A nanobody against cytidine deaminase

The target was a mammalian cytidine deaminase, the enzyme that converts cytidine to uridine; the sequence used may cover only part of the protein.

Target sequence: YMQQEVVLLVTRLGSPLFSGCNIENACYPLSVCAERTAIQKAISEGYKEFRAIAIASDLQDDFISPCGACRQVMREFGTDWAVYMTKLDGTYVVRTVRELLPESFGPEDLQK

The binder was a nanobody of 122 residues.

Starting sequence: QVQLVETGGGLVQAGGSLRLSCAASGNIFSFLFMGWYRQAPGKQRELVAAILPGGGTEYADSVQGRFTISRDNAKNAVYLQMNSLTPEDTAVYFCNAIAVRRSGRLSFGEYWGQGTQVTVSS

Structure prediction before any mutation:
């Protein structure tokens, strides 16, 4: 097993911060992305309002973006918070959750 | 190693202004999260302001509208403009930053300055 991704989740007030890493499983469908690990930790401690998530990877060629499932998980907690995709040289790309998952289904749609 | 150095603290009369600066020294990746915390005597350290690389900002309620955080990504520096100061703002102010680092495995490093005293006299 190899750790390829770490994230730092920033709550709305900037404290506390929640880190996460990907959790691999020999049963591949049971693996958990770093983004969901960090969000699950924050939710379990009662924090559901987020300002940003930063994603860092040990890959060097391109920025790592969240997979579609992770984008939908992020969407549950708002559309206007920021996703930072970073490289080890300090460069980054930033998108909102809305930009990563346009026209998305969210919790407000269940109240219609 | 990485060190954060605060400058700009000092003594000021109520109603006055100060500008705090914080810059990194040493070999670092870019900072993702930068912020200012403060600690008054006998109190716990509290967040004052935070800023992300994209410019999103957050402020404690007690300083909203009076303080402005900004950053210069090229210099790896963060600033806190403090206006309309009151004696309740008297504290040691600490710079905080989070960076990506590789020390064996990929991780986030949290860095703190040693603090700069701000004293607001009545």
């Amino acid at each position: 097993y190899m750790q390829q991704e770490v994230v730092l989740l920033v709550t709305r007030l900037g404290s506390p911060l929640f880190s996460g890493c990907n959790i691999e499983n020999a049963c591949y469908p049971l693996s958990v992305c770093a983004e969901r690990t960090a969000i699950q930790k924050a939710i379990s401690e009662g924090y559901k309002e987020f300002r940003a998530i930063a994603i860092a990877s040990d890959l060097q060629d391109d920025f790592i973006s969240p997979c579609g499932a992770c984008r939908q998980v992020m969407r549950e907690f708002g559309t206007d918070w920021a996703v930072y995709m970073t490289k080890l040289d300090g460069t980054y790309v930033v998108r909102t959750v809305r930009e990563l998952l346009p026209e998305s289904f969210g919790p407000e749609d269940l109240q219609k | 190693q990485v060190q954060l150095v605060e400058t700009g603290g000092g003594l000021v009369q109520a109603g006055g202004s100060l500008r705090l600066s914080c810059a990194a020294s040493g070999n670092i990746f870019s900072f993702l999260f930068m912020g200012w915390y403060r600690q008054a005597p006998g109190k716990q350290r509290e967040l004052v302001a935070a800023i992300l690389p994209g410019g999103g900002t957050e402020y404690a309620d007690s300083v909203q509208g009076r303080f402005t955080i900004s950053r210069d990504n090229a210099k790896n520096a963060v600033y806190l403009q403090m206006n309309s100061l009151t004696p309740e703002d008297t504290a040691v102010y600490f710079c905080n930053a989070i960076a990506v680092r590789r020390s064996g495995r990929l991780s986030f490093g949290e860095y703190w300055g040693q603090g700069t005293q701000v004293t607001v006299s009545s």

The site lay across several target strands, which displayed V6, L8, V10, L17, R51, A54, A56, Y84, T86 and Y92, and was bordered by loops carrying R12 to S15, D58 and L88 to G90. Numbering runs sequentially along each chain and follows no antibody scheme. All structures and binding outcomes here were computed by a model; none was measured in an assay. Each change was made in the binder, on the best design so far, called the incumbent.

Trial 1. L106→I altered a CDR3 leucine that rested against target V6, A56, S57 and L88. The predicted hold on the target was neither tighter nor looser. Isoleucine gave up V6 but kept the other contacts, so a similarly sized hydrocarbon apparently served about as well. The incumbent stayed.

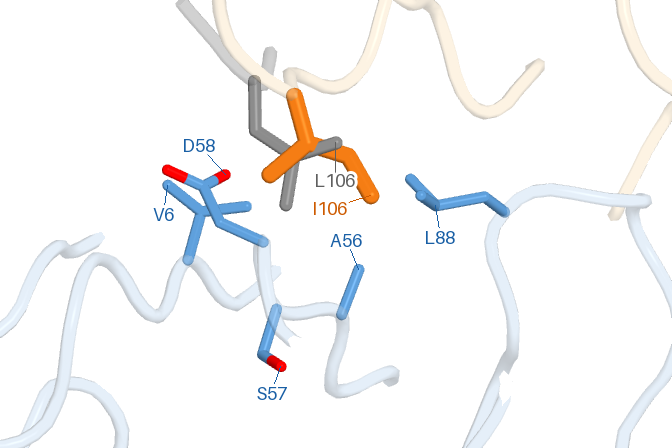
L106→I beside target V6, A56, S57, D58 and L88, with the old side chain gray, the new one orange and target residues blue. Throughout, dashed lines are the polar contacts of just the one model drawn; some don't hold up in repeat predictions, and the text doesn't count them.

Trial 2. P53→A replaced a CDR2 proline that lay against target Y84 and Y92 and made a backbone hydrogen bond to Y92. The variant was predicted to bind about as tightly as the incumbent. Alanine only grazed Y92, but binder G54 gained a backbone hydrogen bond to that tyrosine and binder R105 met target Q4, which may have compensated. Proline was kept.

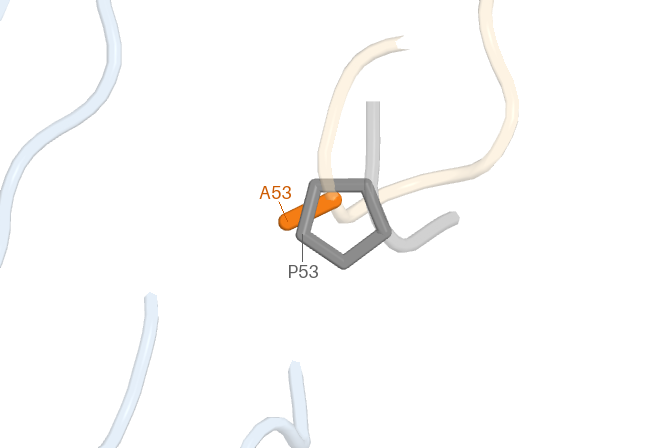
P53→A, with the old binder laid onto the new pose and no target residue near enough to draw.

Trial 3. L32→F changed a CDR1 leucine that touched target T86. Predicted binding showed a gain over the incumbent. The phenylalanine settled against target L8, A54 and Y84, although binder L106 lost contact with target L88. A broad, flat ring probably covered this nonpolar stretch of strands better than leucine could. This variant became the incumbent.

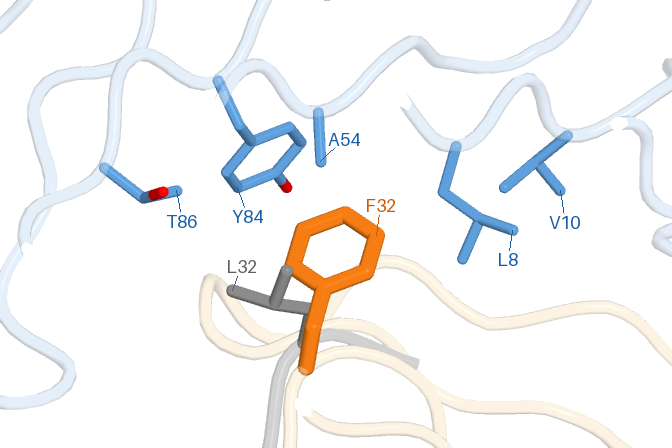
L32→F with target L8, V10, A54, Y84 and T86.

Trial 4. I98→L swapped isomers at a CDR3 position that contacted target L8 and L17. The modelled grip on the target was looser. Leucine retained L17 but lost L8. Isoleucine branches nearer the backbone, and that placement of bulk seemed to be what reached L8. Isoleucine remained.

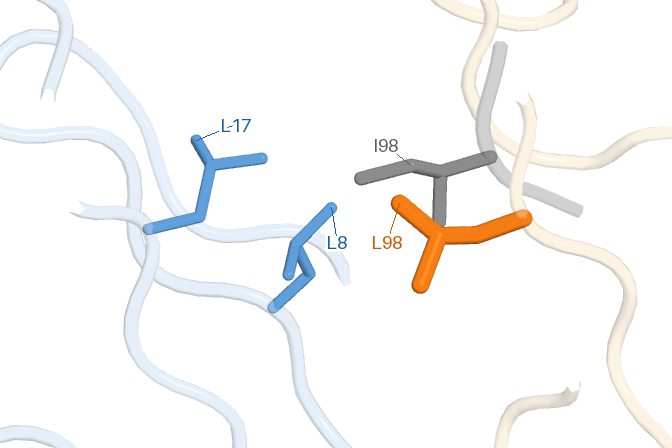
I98→L with target L8 and L17.

Trial 5. F32→V exchanged the ring lying on target L8, A54 and Y84 for a small branched side chain. This variant was predicted to bind less tightly than the incumbent. Valine merely brushed L8 and A54, and binder I98 came away from target L17. Being nonpolar was apparently insufficient without the reach to cover the patch. F32 stayed.

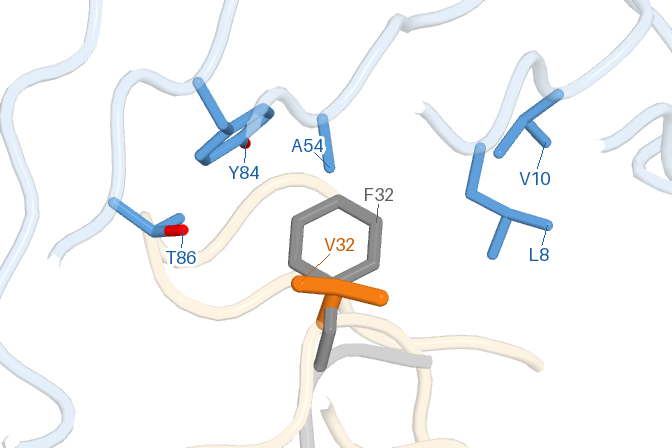
F32→V with target L8, V10, A54, Y84 and T86.

Trial 6. R102→M removed the charge from a CDR3 arginine in only glancing contact with target D58 and L88. The computed result for binding was parity with the incumbent. Methionine just skimmed D58. The arginine had probably contributed little, so little was lost, and the change was not carried forward.

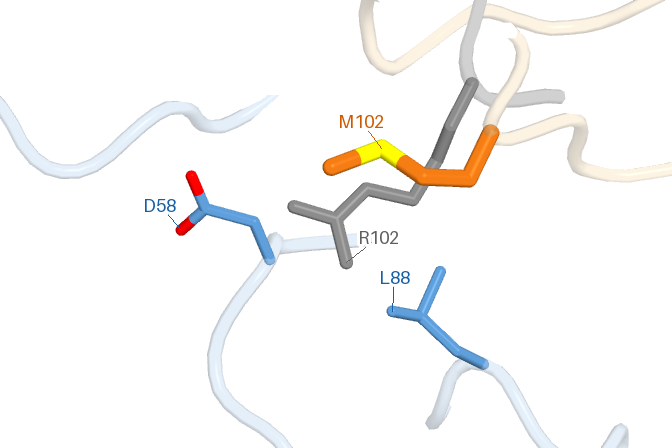
R102→M with target D58 and L88.

Trial 7. F29→W enlarged a CDR1 ring that leaned on target L88 and D89. The predicted hold neither tightened nor loosened. Tryptophan found no lasting contact with the target, which suggested that the original packing on this loop had been worth little. The incumbent was unchanged.

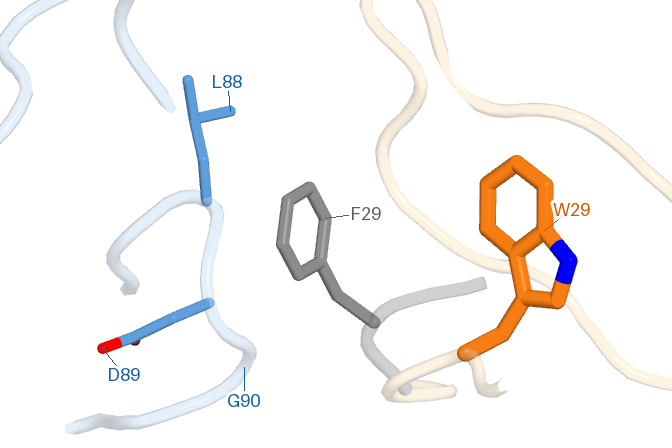
F29→W with target L88, D89 and G90.

Trial 8. G54→A added a methyl group to a CDR2 glycine whose backbone hydrogen-bonded to target Y92. The variant was expected to bind more tightly than the incumbent. The new alanine packed against target Y84, and its backbone hydrogen bond now went to that tyrosine. The methyl probably filled a small space beside the ring, and alanine's narrower range of backbone angles may also have steadied the loop. The new incumbent carried L32→F + G54→A.

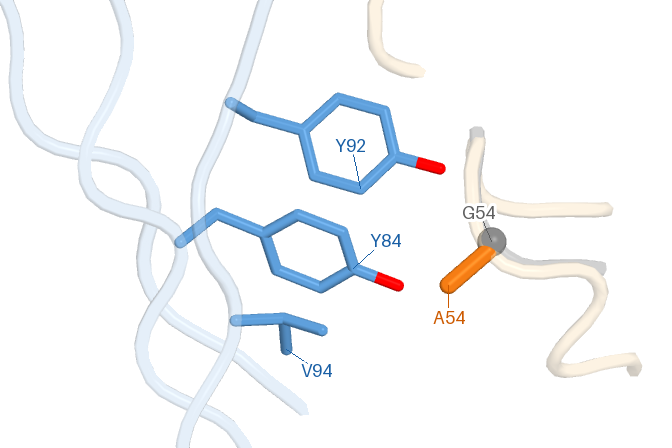
Binder G54→A with target Y84, Y92 and V94.

Trial 9. L52→Y put a phenol ring in place of a CDR2 leucine that sat against target R51 and Y84. Predicted binding registered a loss relative to the incumbent. Tyrosine made only faint contact with target V10, L13, R51, A52 and Y84. Binder framework residue L47 traded target S15 for L13, and binder A54 lost its hydrogen bond to Y84. The ring seemed to fit poorly and disturb its neighbours, and leucine was retained.

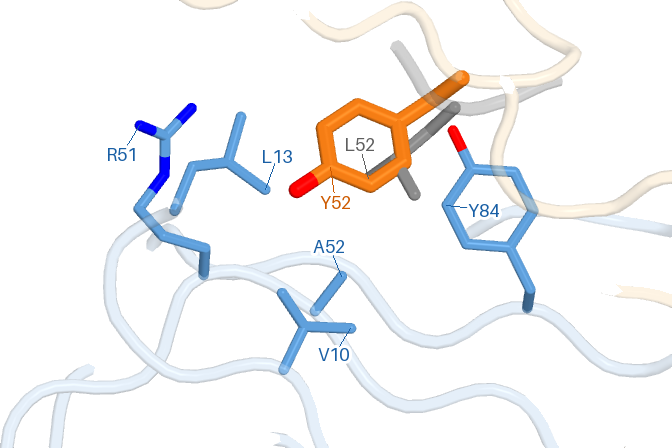
L52→Y with target V10, L13, R51, A52 and Y84.

Trial 10. F29→L shrank the CDR1 ring, which in this incumbent touched target D89. The modelled hold was no tighter and no looser. Like tryptophan, leucine had no steady target contact. With both a larger and a smaller side chain tolerated, this position looked peripheral. F29 stayed.

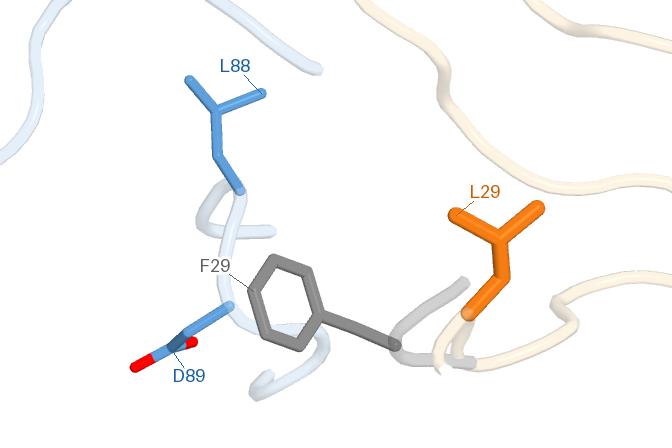
F29→L with target L88 and D89.

Trial 11. L52→I moved the branch point of the leucine lying against target R51 and Y84. The variant was predicted to bind less tightly than the incumbent. Isoleucine kept Y84 but not R51. The backbone hydrogen bonds from binder P53 to target Y92 and from binder A54 to target Y84 disappeared, as did binder L47's contact with target S15, though binder L106 regained target L88. Since size was unchanged, leucine's shape probably mattered for seating CDR2. The change was dropped.

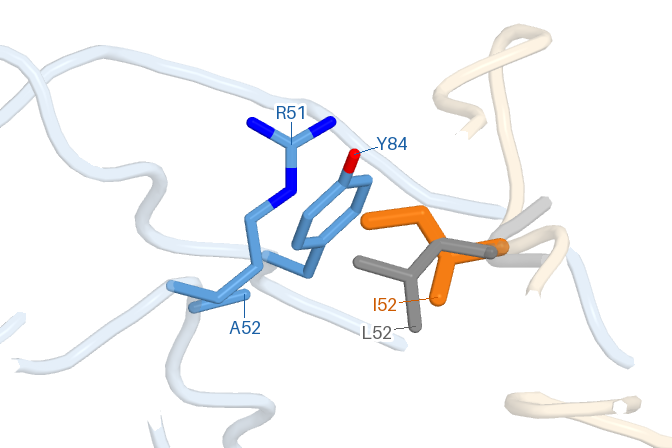
L52→I with target R51, A52 and Y84.

Trial 12. R102→K kept the positive charge on a residue that, in this incumbent, hydrogen-bonded to the backbone of target D58. Computed binding came out level with the incumbent. Lysine lay against D58 and formed a salt bridge with it. Such a pair may gain little when water competes for both charges, consistent with uncharged methionine also having been tolerated. Arginine remained.

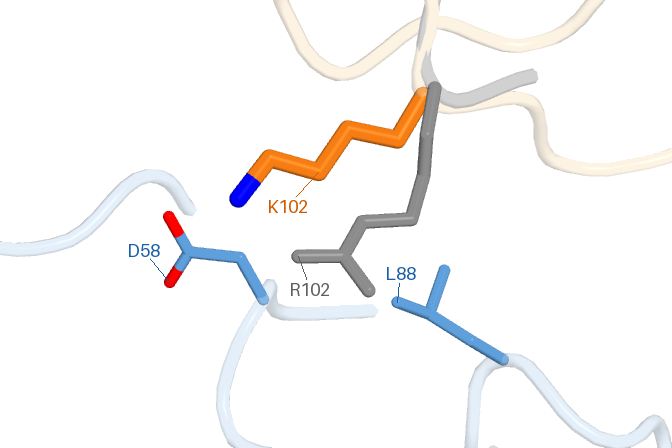
R102→K with target D58 and L88.

Trial 13. F32→L restored the starting leucine, now alongside binder A54, in place of the ring on target L8, A54 and Y84. The predicted hold was far looser. Leucine fell back to target T86. Binder F33 lost target L17 and binder L47 lost target G14 and S15, while binder L106 picked up target L88. The ring thus seemed to support contacts well beyond its own, and it was kept.

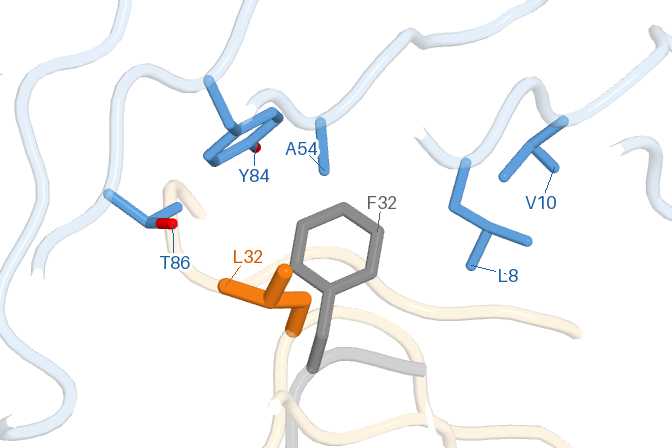
F32→L with target L8, V10, A54, Y84 and T86.

Trial 14. P53→R put a long, charged side chain where proline packed against target Y84 and Y92 and hydrogen-bonded through its backbone to Y92. The variant was predicted to bind far less tightly than the incumbent. The nanobody shifted on the target, with arginine lying on target D89 and G90 and hydrogen-bonding to the D89 backbone. Binder F32 left target L8 and Y84 for T86, binder F33 lost target V10, and binder Y37 met target G14. Because alanine had been tolerated, arginine's bulk or charge was a likelier cause than the loss of proline. The incumbent stood.

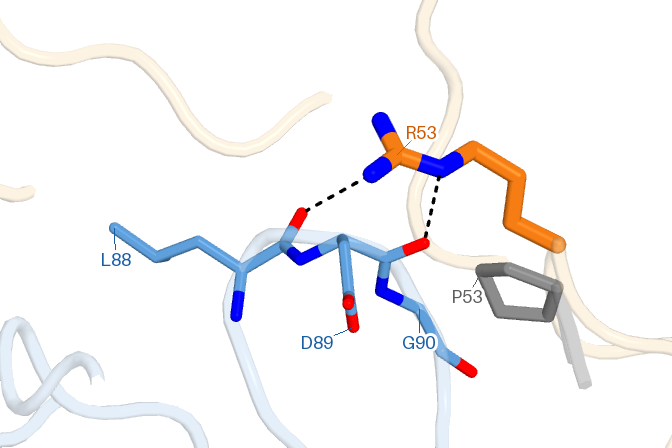
P53→R with target L88, D89 and G90, the old binder laid onto the new pose.

Trial 15. L52→W placed the largest side chain where leucine met target R51 and Y84. Modelled binding showed a large loss against the incumbent. Tryptophan packed on target A54 and Y84, but in a displaced pose: binder F33 lost target V10, binder L47 lost target S15, and binder P53 lost Y84. New contacts from binder F32 to target T86 and binder Y37 to target G14 did not make up for this. The indole was probably too large for the original arrangement, and leucine stayed.

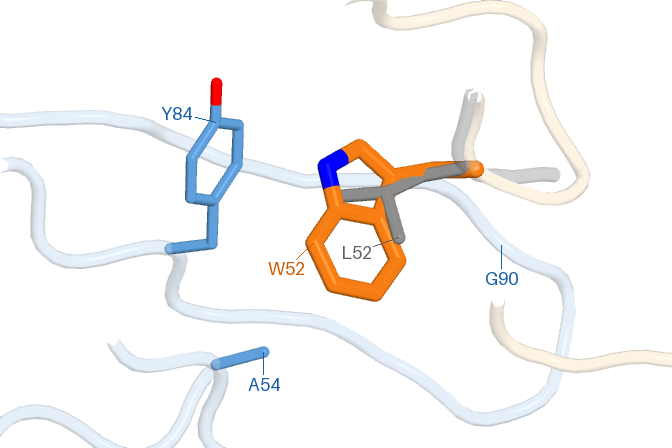
L52→W with target A54, Y84 and G90, the old binder laid onto the new pose.

Trial 16. V100→P changed a CDR3 valine that rested on target A56 and L88. The predicted hold on the target was tighter. Proline touched the same residues, while binder L106 regained target L88 and binder I98 lost target L17. These contacts did not clearly explain the gain; proline may have stiffened CDR3 in a shape suited to the site. The variant became the incumbent.

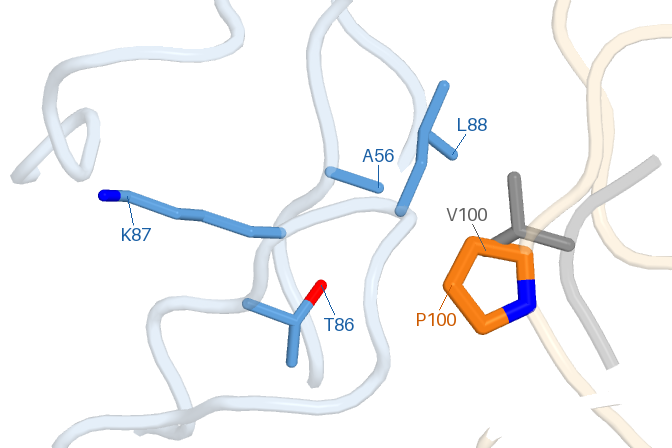
V100→P with target A56, T86, K87 and L88.

Trial 17. L106→R introduced a charge where leucine now lay against target Q4, V6, S57 and L88. The variant was expected to bind much less tightly than the incumbent. Arginine formed a salt bridge with target E5 and also touched A56, S57, D58 and I64. However, binder P100 lost target A56 and L88, and binder R102 lost a salt bridge with target D58. Accommodating the long, charged group probably pulled CDR3 off its nonpolar footing, a problem isoleucine had not posed. Leucine was kept.

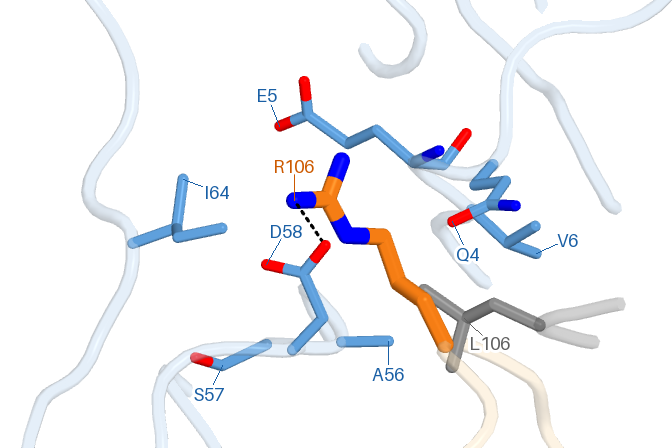
L106→R with target Q4, E5, V6, A56, S57, D58 and I64.

The best design overall carried L32→F + G54→A + V100→P. It was predicted to bind far better than the starting nanobody, with moderate confidence in the modelled interface.

Final sequence: QVQLVETGGGLVQAGGSLRLSCAASGNIFSFFFMGWYRQAPGKQRELVAAILPAGGTEYADSVQGRFTISRDNAKNAVYLQMNSLTPEDTAVYFCNAIAPRRSGRLSFGEYWGQGTQVTVSS

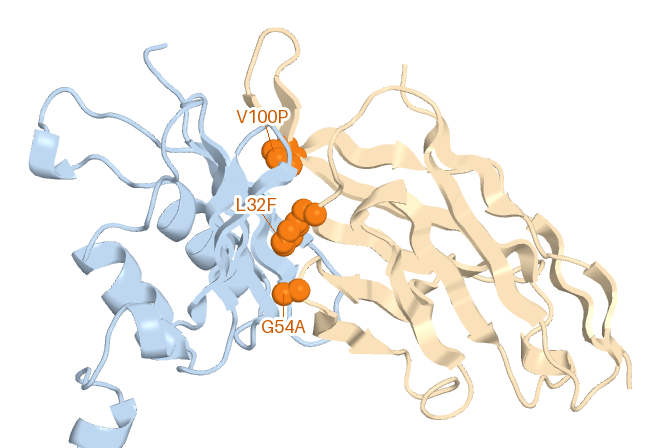
The final complex, with the target pale blue, the binder pale orange and the side chains that differ from the start as orange spheres.

For this target, the predictions favored closely fitted nonpolar side chains across the strands. Binder position 32 did best with phenylalanine covering target L8, V10, A54 and Y84, and position 98 with isoleucine reaching target L8. Around target Y84 and Y92, CDR2 did best with leucine at 52, a compact residue at 53 and alanine at 54, with backbone hydrogen bonds to the tyrosines. Near target A56 and L88, CDR3 did best with proline at 100 and leucine or isoleucine at 106. Binder F33, L47 and F108, and the salt bridge from binder E58 to target R51, also formed part of the final interface but were never varied. Binder positions 29 and 102 tolerated every replacement tried.

The predictions argued against smaller aliphatic residues at binder position 32, aromatic rings at 52, swapping leucine and isoleucine at 52 or 98, and arginine at 53 or 106. They favored preserving the central packing over adding a salt bridge or hydrogen bond at its expense.